Biochemist: The target is the STAS domain-containing protein from the Cyanobacteriota/Melainabacteria group, and its sequence is MNLCLTNLKKNISLLKPVKSGNRDINCLIAQIKLLISESLDKNIILDLTEINFLDCIKVSAIIGTYHFLDLNNKKIYIIVGNKEVKDSIKTLSFDNIEIIYSRNNIALESIA
The starting minibinder is PTKEDKLLEEQLKALEEHIKRNRKKVERLKELVIKKYGSSDEILKAFDDIFDLIDDDELKEQVKKWVKEQIKKQ

Co-folded model of the target and the binder:
């Protein structure tokens, strides 16, 4: 799986996995963490809209648990295409992580 | 101990507490998902995999090394 970091606006980076297989989810998580750590932008958008329900849960839980970038004050916006994923994870209030439900990425403009 | 050594110690302690708090949040997430969708083998396996990753000492050590490198770059 190839994952690319895209600059959307000043100080905002987008990560969008195009496809995920069950055998590659741990590799995907490692790639996401590496790309987040390499970015100089303070706002990271992780677009999981093409990722199935359980893989979205796995990615969000691991990123939420290990996101410790207090030195850089990074904020991560995780966009999901399934409202039930958003509702399940939002109530946990992971530090510096916001879960957004969007079928068309409309919420990206509200982040800027 | 230097100023950088004190900062590293404080950040590593904060990281451990951060991981502990968020592990409890993932435990609550498992309960919420099971309550809403049931305890299928696929859901149970998914959370077993999540906890195996959270509890992985090798992964935790990699994150600690990353924190150390970030402090050195300051």
């Amino acid at each position: 799986m190839n994952l690319c970091l895209t600059n959307l606006k000043k100080n905002i980076s987008l990560l969008k996995p195009v496809k995920s297989g069950n055998r590659d989810i741990n590799c995907l998580i490692a790639q996401i963490k590496l790309l987040i750590s390499e970015s100089l932008d303070k706002n990271i958008i992780l677009d999981l809209t093409e990722i199935n329900f359980l893989d979205c849960i796995k990615v969000s839980a691991i990123i939420g648990t290990y996101h410790f970038l207090d030195l850089n004050n990074k904020k991560i916006y995780i966009i999901v295409g399934n409202k039930e994923v958003k509702d399940s994870i939002k109530t946990l209030s992971f530090d510096n992580i916001e879960i957004i439900y969007s079928r068309n990425n409309i919420a990206l403009e509200s982040i800027a | 101990p230097t100023k950088e050594d004190k900062l590293l110690e404080e950040q590593l302690k904060a990281l451990e507490e951060h991981i502990k708090r968020n592990r409890k949040k993932v435990e609550r997430l498992k309960e919420l998902v099971i309550k809403k969708y049931g305890s299928s083998d696929e859901i149970l396996k998914a959370f077993d995999d999540i906890f195996d990753l959270i509890d992985d000492d090798e992964l935790k050590e990699q994150v600690k090394k990353w924190v150390k490198e970030q402090i050195k770059k300051q």
Every structure and every binding effect discussed here is computed; none is measured. Take Leu29→Asp/Phe47→Val first. On the binder, Leu29 in helix 1 packs against the target's Ser88, Ile89 and Leu92, and Phe47 in helix 2 packs against its Ile57. What happens?

Structural biologist: The modelled interface deteriorates badly, so the starting design stays the current lead. Neither Asp29 nor Val47 is placed with confidence, which leaves no new contacts to read. A likely factor is that Asp29 puts a negative charge beside the oily Ile89 and Leu92, but the pair doesn't show how much each substitution costs.

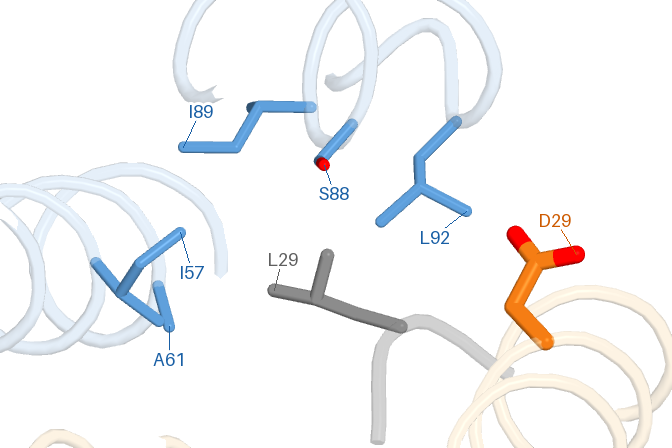
Close-up of Leu29→Asp, gray before and orange after, laid onto the earlier design's pose, with the target's Ile57, Ala61, Ser88, Ile89 and Leu92 in blue. Only one of the repeated predictions is pictured each time, with dashes for its possible hydrogen bonds; the text counts only contacts that most of the models share.

Biochemist: What about Asp56→Gly? Asp56 sits in the loop between helices 2 and 3 and only grazes the target's Tyr66.

Structural biologist: The predicted effect is neutral, and the lead is unchanged. Gly56 has no lasting contact. Elsewhere, small contacts trade places: the binder's Ile19 leaves Tyr66, for instance, while its Leu32 reaches Thr91. Position 56 probably matters little because its side chain does so little at the interface to begin with.

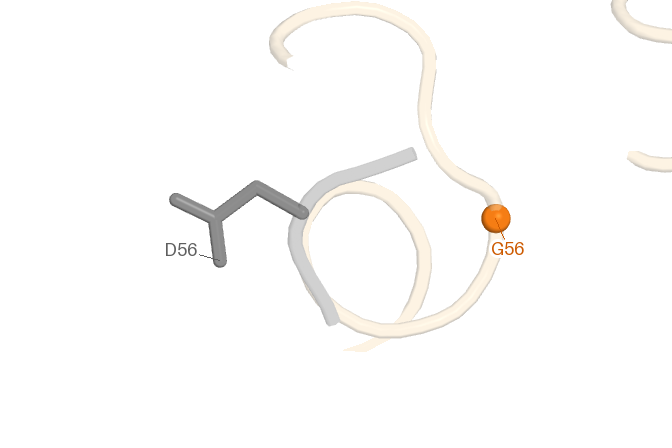
Close-up of Asp56→Gly, with the old binder laid onto the new pose and no target residue near enough to be drawn.

Biochemist: Now Lys25→Ile/Lys36→Tyr, both in helix 1. Lys25 packs on the target's Leu92 and Phe94 and hydrogen-bonds to the backbone of Ser93. Lys36 forms a salt bridge with Glu84.

Structural biologist: This variant is far inferior by the score, and the starting design remains the lead. Neither new side chain has a confident position. Both substitutions remove a positive charge, which may leave Glu84 without its partner, but the two losses can't be separated.

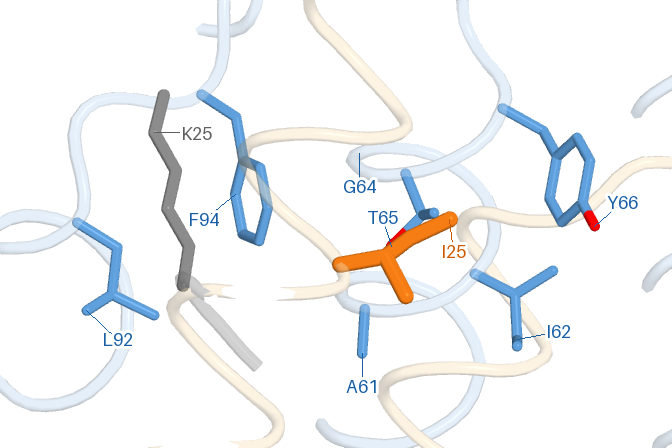
Close-up of Lys25→Ile, laid onto the earlier design's pose, with the target's Ala61, Ile62, Gly64, Thr65, Tyr66, Leu92 and Phe94.

Biochemist: Consider Ala14→Glu/Leu29→Ser. Ala14, in helix 1, packs on the target's Phe68, and Leu29 has the contacts already described.

Structural biologist: The predicted effect is strongly negative, and the lead stands. The model again gives no reliable position for either residue. Ser29 is smaller and more polar than leucine, so it probably fills the oily site poorly, though Glu14 may share the blame.

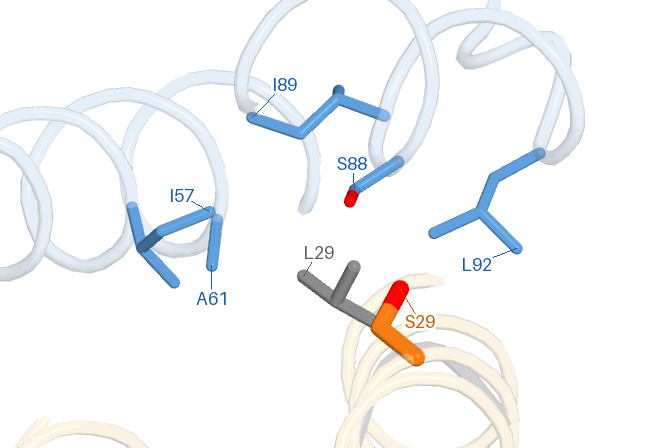
Close-up of Leu29→Ser, laid onto the earlier design's pose, with the target's Ile57, Ala61, Ser88, Ile89 and Leu92.

Biochemist: His18→Arg is a single substitution in helix 1. His18 packs on the target's Phe68 and hydrogen-bonds to the backbone of Thr65. How does arginine fare?

Structural biologist: It is far superior by the score and becomes the current lead. Arg18 forms a salt bridge with the target's Asp70, and it packs on and hydrogen-bonds to His67. The pose shifts too: the binder's Leu15 moves from Phe68 to His67, and Leu29 adds Ile57. The likeliest reason is the pairing of a positive side chain with the negative Asp70.

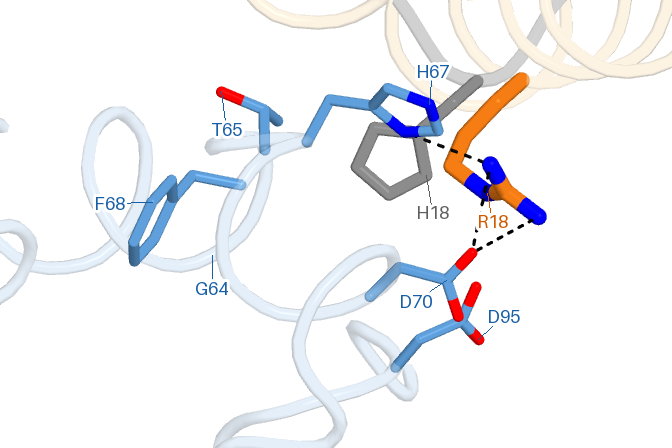
Close-up of His18→Arg with the target's Gly64, Thr65, His67, Phe68, Asp70 and Asp95.

Biochemist: On that lead, take Gln11→Leu/Lys25→Ala. Gln11, in helix 1, is only marginally near the target's Leu71. Lys25 now has a salt bridge with Asp95 as well as packing on Phe94 and its hydrogen bond to the Ser93 backbone.

Structural biologist: The modelled interface deteriorates sharply, so the Arg18 design stays in front. Neither replacement is confidently placed. Alanine is too short and too nonpolar to replace lysine's polar contacts, which may explain much of the loss, but Leu11 is not cleared.

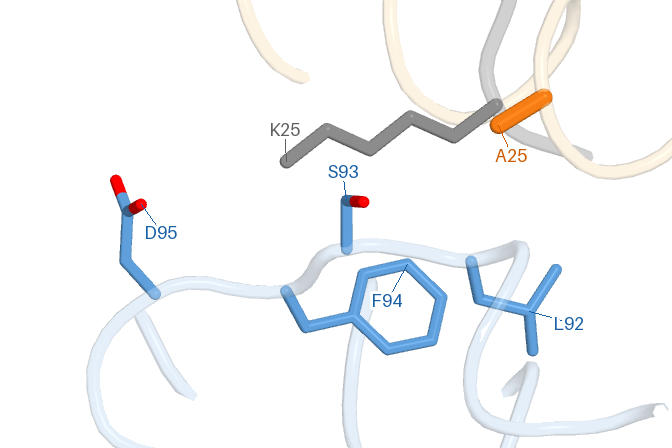
Close-up of Lys25→Ala with the target's Leu92, Ser93, Phe94 and Asp95.

Biochemist: Leu15→Val/Ile54→Met swaps one nonpolar side chain for another at two places. Leu15 in helix 1 packs on the target's His67, and Ile54 in helix 2 packs on Thr65.

Structural biologist: There is no real change by the score, and the lead is kept. Val15 still packs on His67, and Met54 still packs on Thr65. Similar nonpolar character probably suffices for both contacts.

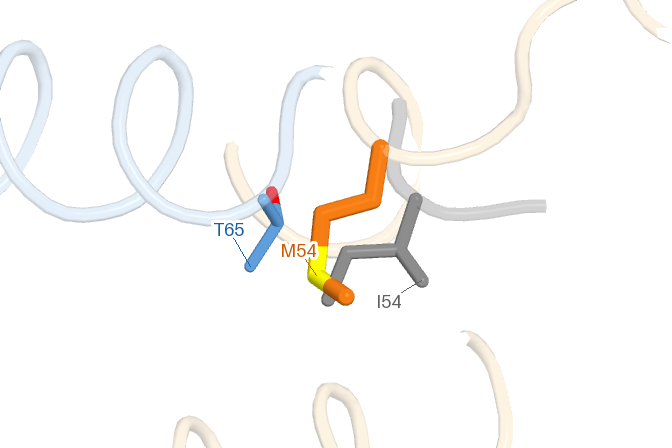
Close-up of Ile54→Met with the target's Thr65.

Biochemist: Lys25→Asn tests that lysine alone. The starting contacts are the same: Phe94, the Ser93 backbone and Asp95.

Structural biologist: The predicted effect is negative, and the Arg18 design remains the lead. Asn25 packs on Leu92 and Phe94 but loses both the hydrogen bond and the salt bridge. The binder's Arg18 also loses its hydrogen bond to His67. Asparagine is shorter and uncharged, so it can't replace lysine's pairing with Asp95.

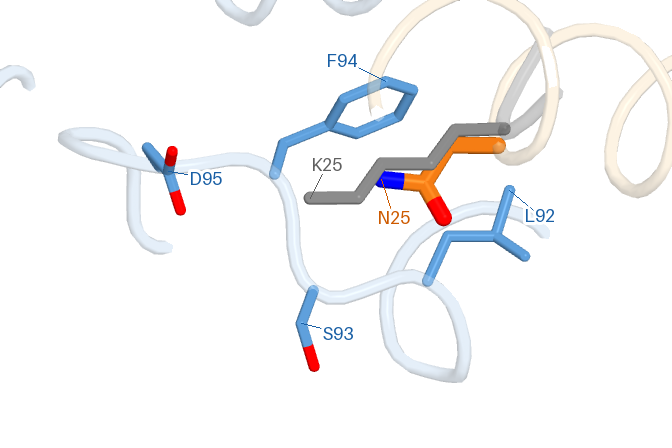
Close-up of Lys25→Asn with the target's Leu92, Ser93, Phe94 and Asp95.

Biochemist: Trp66→Tyr changes helix 3. Trp66 packs on the target's Leu71 and hydrogen-bonds to that residue's backbone.

Structural biologist: Tyrosine is inferior by the score, and the lead doesn't change. Tyr66 of the binder keeps the packing on Leu71 but not the hydrogen bond, and Arg18 again loses its bond to His67. An aromatic ring alone seems not to be enough here; the larger tryptophan, with its polar contact, suits the site better.

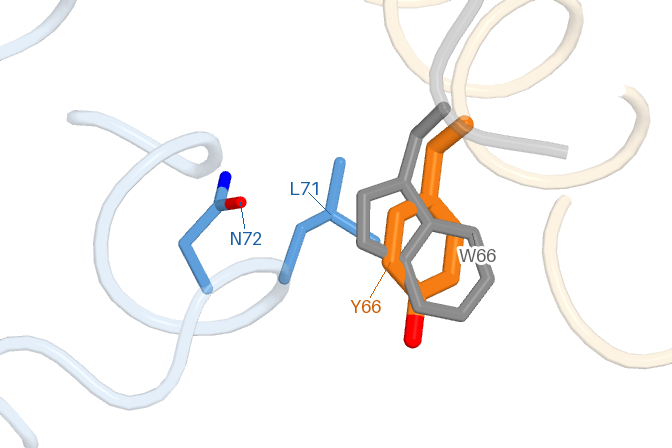
Close-up of Trp66→Tyr with the target's Leu71 and Asn72.

Biochemist: Leu29→His/Leu32→Glu alters two leucines in helix 1. Leu29 packs on the target's Ile57, Ser88, Ile89 and Leu92, while Leu32 sits loosely near Ser88 and Thr91.

Structural biologist: The modelled interface is much worse, and the lead holds. Neither His29 nor Glu32 settles into a dependable position. Both bring polarity to a largely nonpolar stretch, a plausible cause, though the pair leaves their shares unknown.

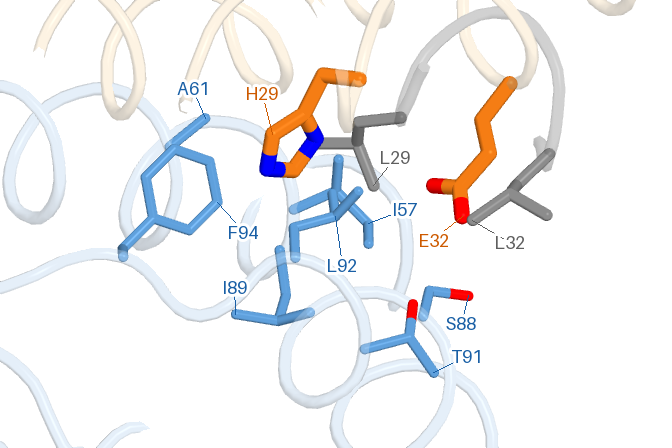
Close-up of Leu29→His/Leu32→Glu, laid onto the earlier design's pose, with the target's Ile57, Ala61, Ser88, Ile89, Thr91, Leu92 and Phe94.

Biochemist: Next, Lys25→Val/Tyr37→His, also in helix 1. Lys25 keeps the three contacts listed before; Tyr37 packs on the target's Phe53 and hydrogen-bonds to Glu84.

Structural biologist: The predicted effect is heavily negative, leaving the Arg18 design as lead. The pose shifts, and neither Val25 nor His37 keeps a steady contact. Valine can't offer lysine's charge to Asp95, which probably contributes, but the effect of His37 is tangled up with it.

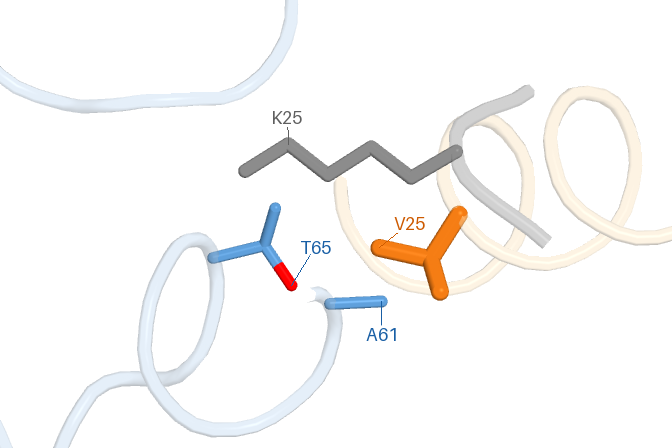
Close-up of Lys25→Val, with the old binder laid onto the new pose and the target's Ala61 and Thr65 drawn.

Biochemist: Arg18→Gln/Lys25→Pro touches both charged positions in helix 1. Arg18 contacts the target's His67 and Asp70; Lys25 contacts Ser93, Phe94 and Asp95.

Structural biologist: This pair is far inferior by the score, and the lead stays put. Gln18 makes no steady contact, and Pro25 packs only on Leu92. The binder's Val26, Arg28 and Leu29 each lose a contact as well. Proline tends to disrupt helices, and glutamine lacks arginine's charge; either could be responsible.

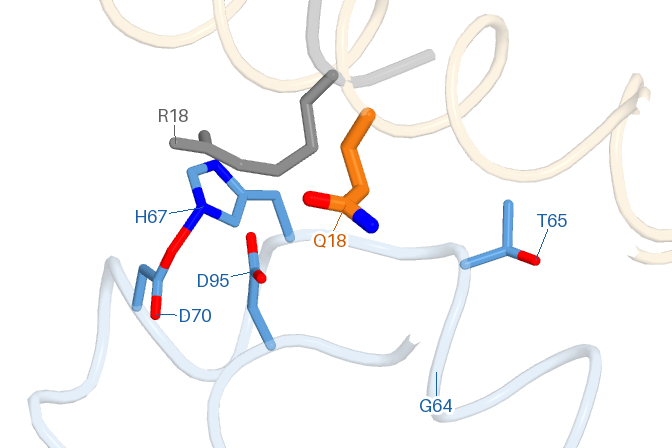
Close-up of Arg18→Gln with the target's Gly64, Thr65, His67, Asp70 and Asp95.

Biochemist: Arg21→Glu/Leu53→Tyr joins helices 1 and 2. Arg21 forms a salt bridge with the target's Asp95, and Leu53 packs on Ile62.

Structural biologist: The modelled interface improves, and this design becomes the current lead. Glu21 has no steady contact, so that salt bridge is gone, and Arg18 loses its contacts with His67. Tyr53, however, packs on Ile29, Lys33 and Ile62. The broader reach of a large aromatic side chain may account for the gain, but Glu21 came along with it.

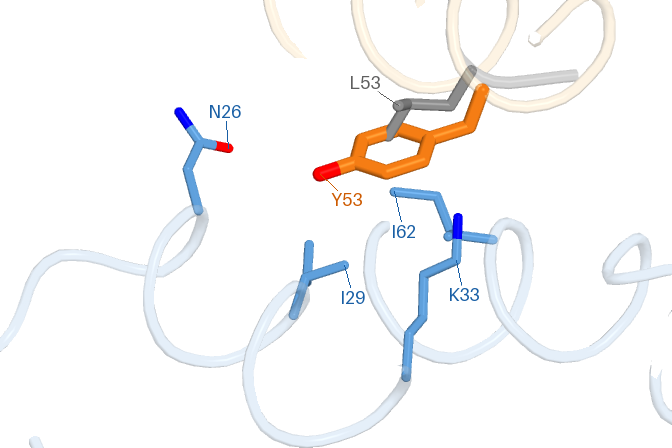
Close-up of Leu53→Tyr with the target's Asn26, Ile29, Lys33 and Ile62.

Biochemist: Building on that, Leu32→Ile/Gln62→Asn. Leu32 in helix 1 packs on the target's Ser88. Gln62 in helix 3 hydrogen-bonds to Tyr66 and packs on Phe68.

Structural biologist: The predicted effect is positive, and the lead passes to this design. Ile32 still packs on Ser88, whereas Asn62 is left with only loose proximity to Tyr66, Phe68 and Leu71. The binder's Glu58 gains a salt bridge with the target's Lys33. That opposite-charge pair may help, but the contacts don't clearly explain the improvement or assign it to either substitution.

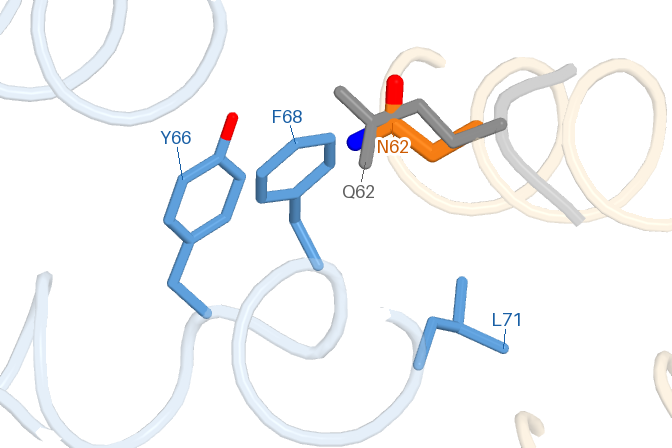
Close-up of Gln62→Asn with the target's Tyr66, Phe68 and Leu71.

Biochemist: Glu58→Tyr/Val63→Glu falls entirely in helix 3. Glu58 holds that salt bridge with Lys33, and Val63 lies loosely near the target's His67 and Leu71.

Structural biologist: It is inferior by the score, so the Ile32/Asn62 design keeps its place. Tyr58 and Glu63 both lack steady contacts, and the binder's Trp66 loses its packing and hydrogen bond at Leu71. Tyrosine can't supply the negative charge that pairs with Lys33, one probable cost among several.

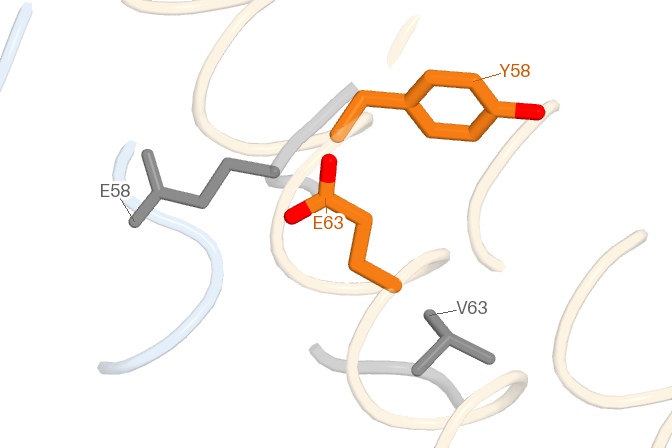
Close-up of Glu58→Tyr/Val63→Glu, with the old binder laid onto the new pose and no target residue near enough to be drawn.

Biochemist: Asn22→Tyr/Val63→Leu enlarges two side chains. Asn22 in helix 1 packs on the target's Thr65; Val63 is again only loosely placed.

Structural biologist: The modelled interface deteriorates greatly, and the lead is retained. Yet Tyr22 gains contacts: it packs on Gly64, Thr65, Phe68 and Leu92 and hydrogen-bonds to the Ala61 backbone. Leu63 packs on Leu69. The pose shifts, however, and Arg18 loses its salt bridge with Asp70. The added bulk may force that shift, so local gains needn't help the whole.

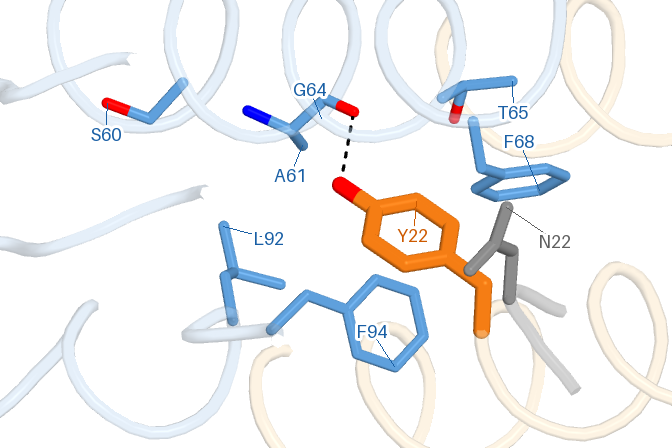
Close-up of Asn22→Tyr with the target's Ser60, Ala61, Gly64, Thr65, Phe68, Leu92 and Phe94.

Biochemist: And Arg18→Thr/Trp66→Glu? Arg18 has its salt bridge with the target's Asp70; Trp66 packs on Leu71 and hydrogen-bonds to its backbone.

Structural biologist: The predicted effect is severely negative, and the lead is unchanged. Thr18 packs on His67, while Glu66 packs on Leu71 and hydrogen-bonds to Asn72. The salt bridges from Arg18 to Asp70 and from Glu58 to Lys33 are both lost. Threonine has no charge to offer Asp70, a likely part of the cost, though Glu66 can't be excluded.

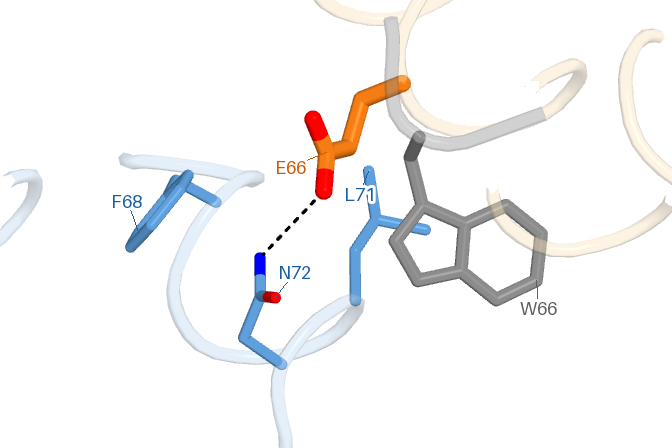
Close-up of Trp66→Glu with the target's Phe68, Leu71 and Asn72.

Biochemist: Which design finishes ahead, and what does it teach?

Structural biologist: The best is the Ile32/Asn62 design, which also carries Arg18, Glu21 and Tyr53. It is predicted to be far superior to the start, and its sequence is PTKEDKLLEEQLKALEERIKENRKKVERLKEIVIKKYGSSDEILKAFDDIFDYIDDDELKENVKKWVKEQIKKQ

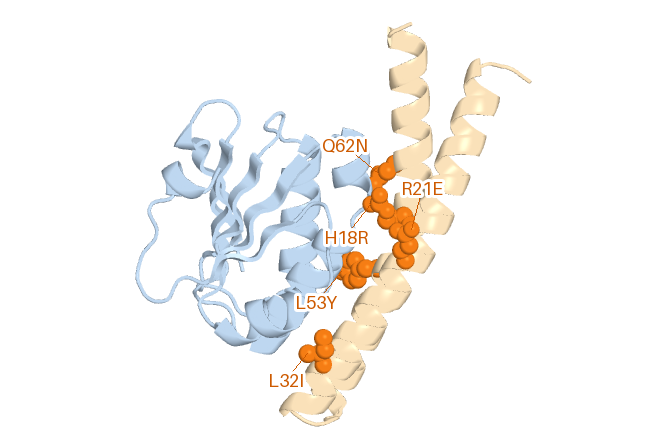
The whole final complex, target pale blue and binder pale orange, with the side chains that differ from the start as orange spheres.

Biochemist: So what does this target want from a binder?

Structural biologist: The predictions favor a positive side chain at binder position 18, facing Asp70. Arginine beats histidine there on its own, and glutamine and threonine both appear in much weaker pairs. They also favor lysine at 25, beside Ser93 and Phe94: asparagine alone is worse, and isoleucine, alanine, valine and proline all sit in failing pairs.

Position 29 seems to need a nonpolar side chain against Ile57, Ile89 and Leu92, since aspartate, serine and histidine all coincide with large losses, though never alone. At 66, tryptophan is favored over tyrosine beside Leu71. A tyrosine at 53, reaching Ile29 and Ile62, and a glutamate at 58, facing Lys33, look useful, but neither is isolated.

Position 56 tolerates change, and 15 and 54 accept other nonpolar side chains. What to avoid is polarity at 29, loss of charge at 18 or 25, and, more tentatively, extra bulk at 22, where new contacts coincide with a shifted pose and a much poorer prediction.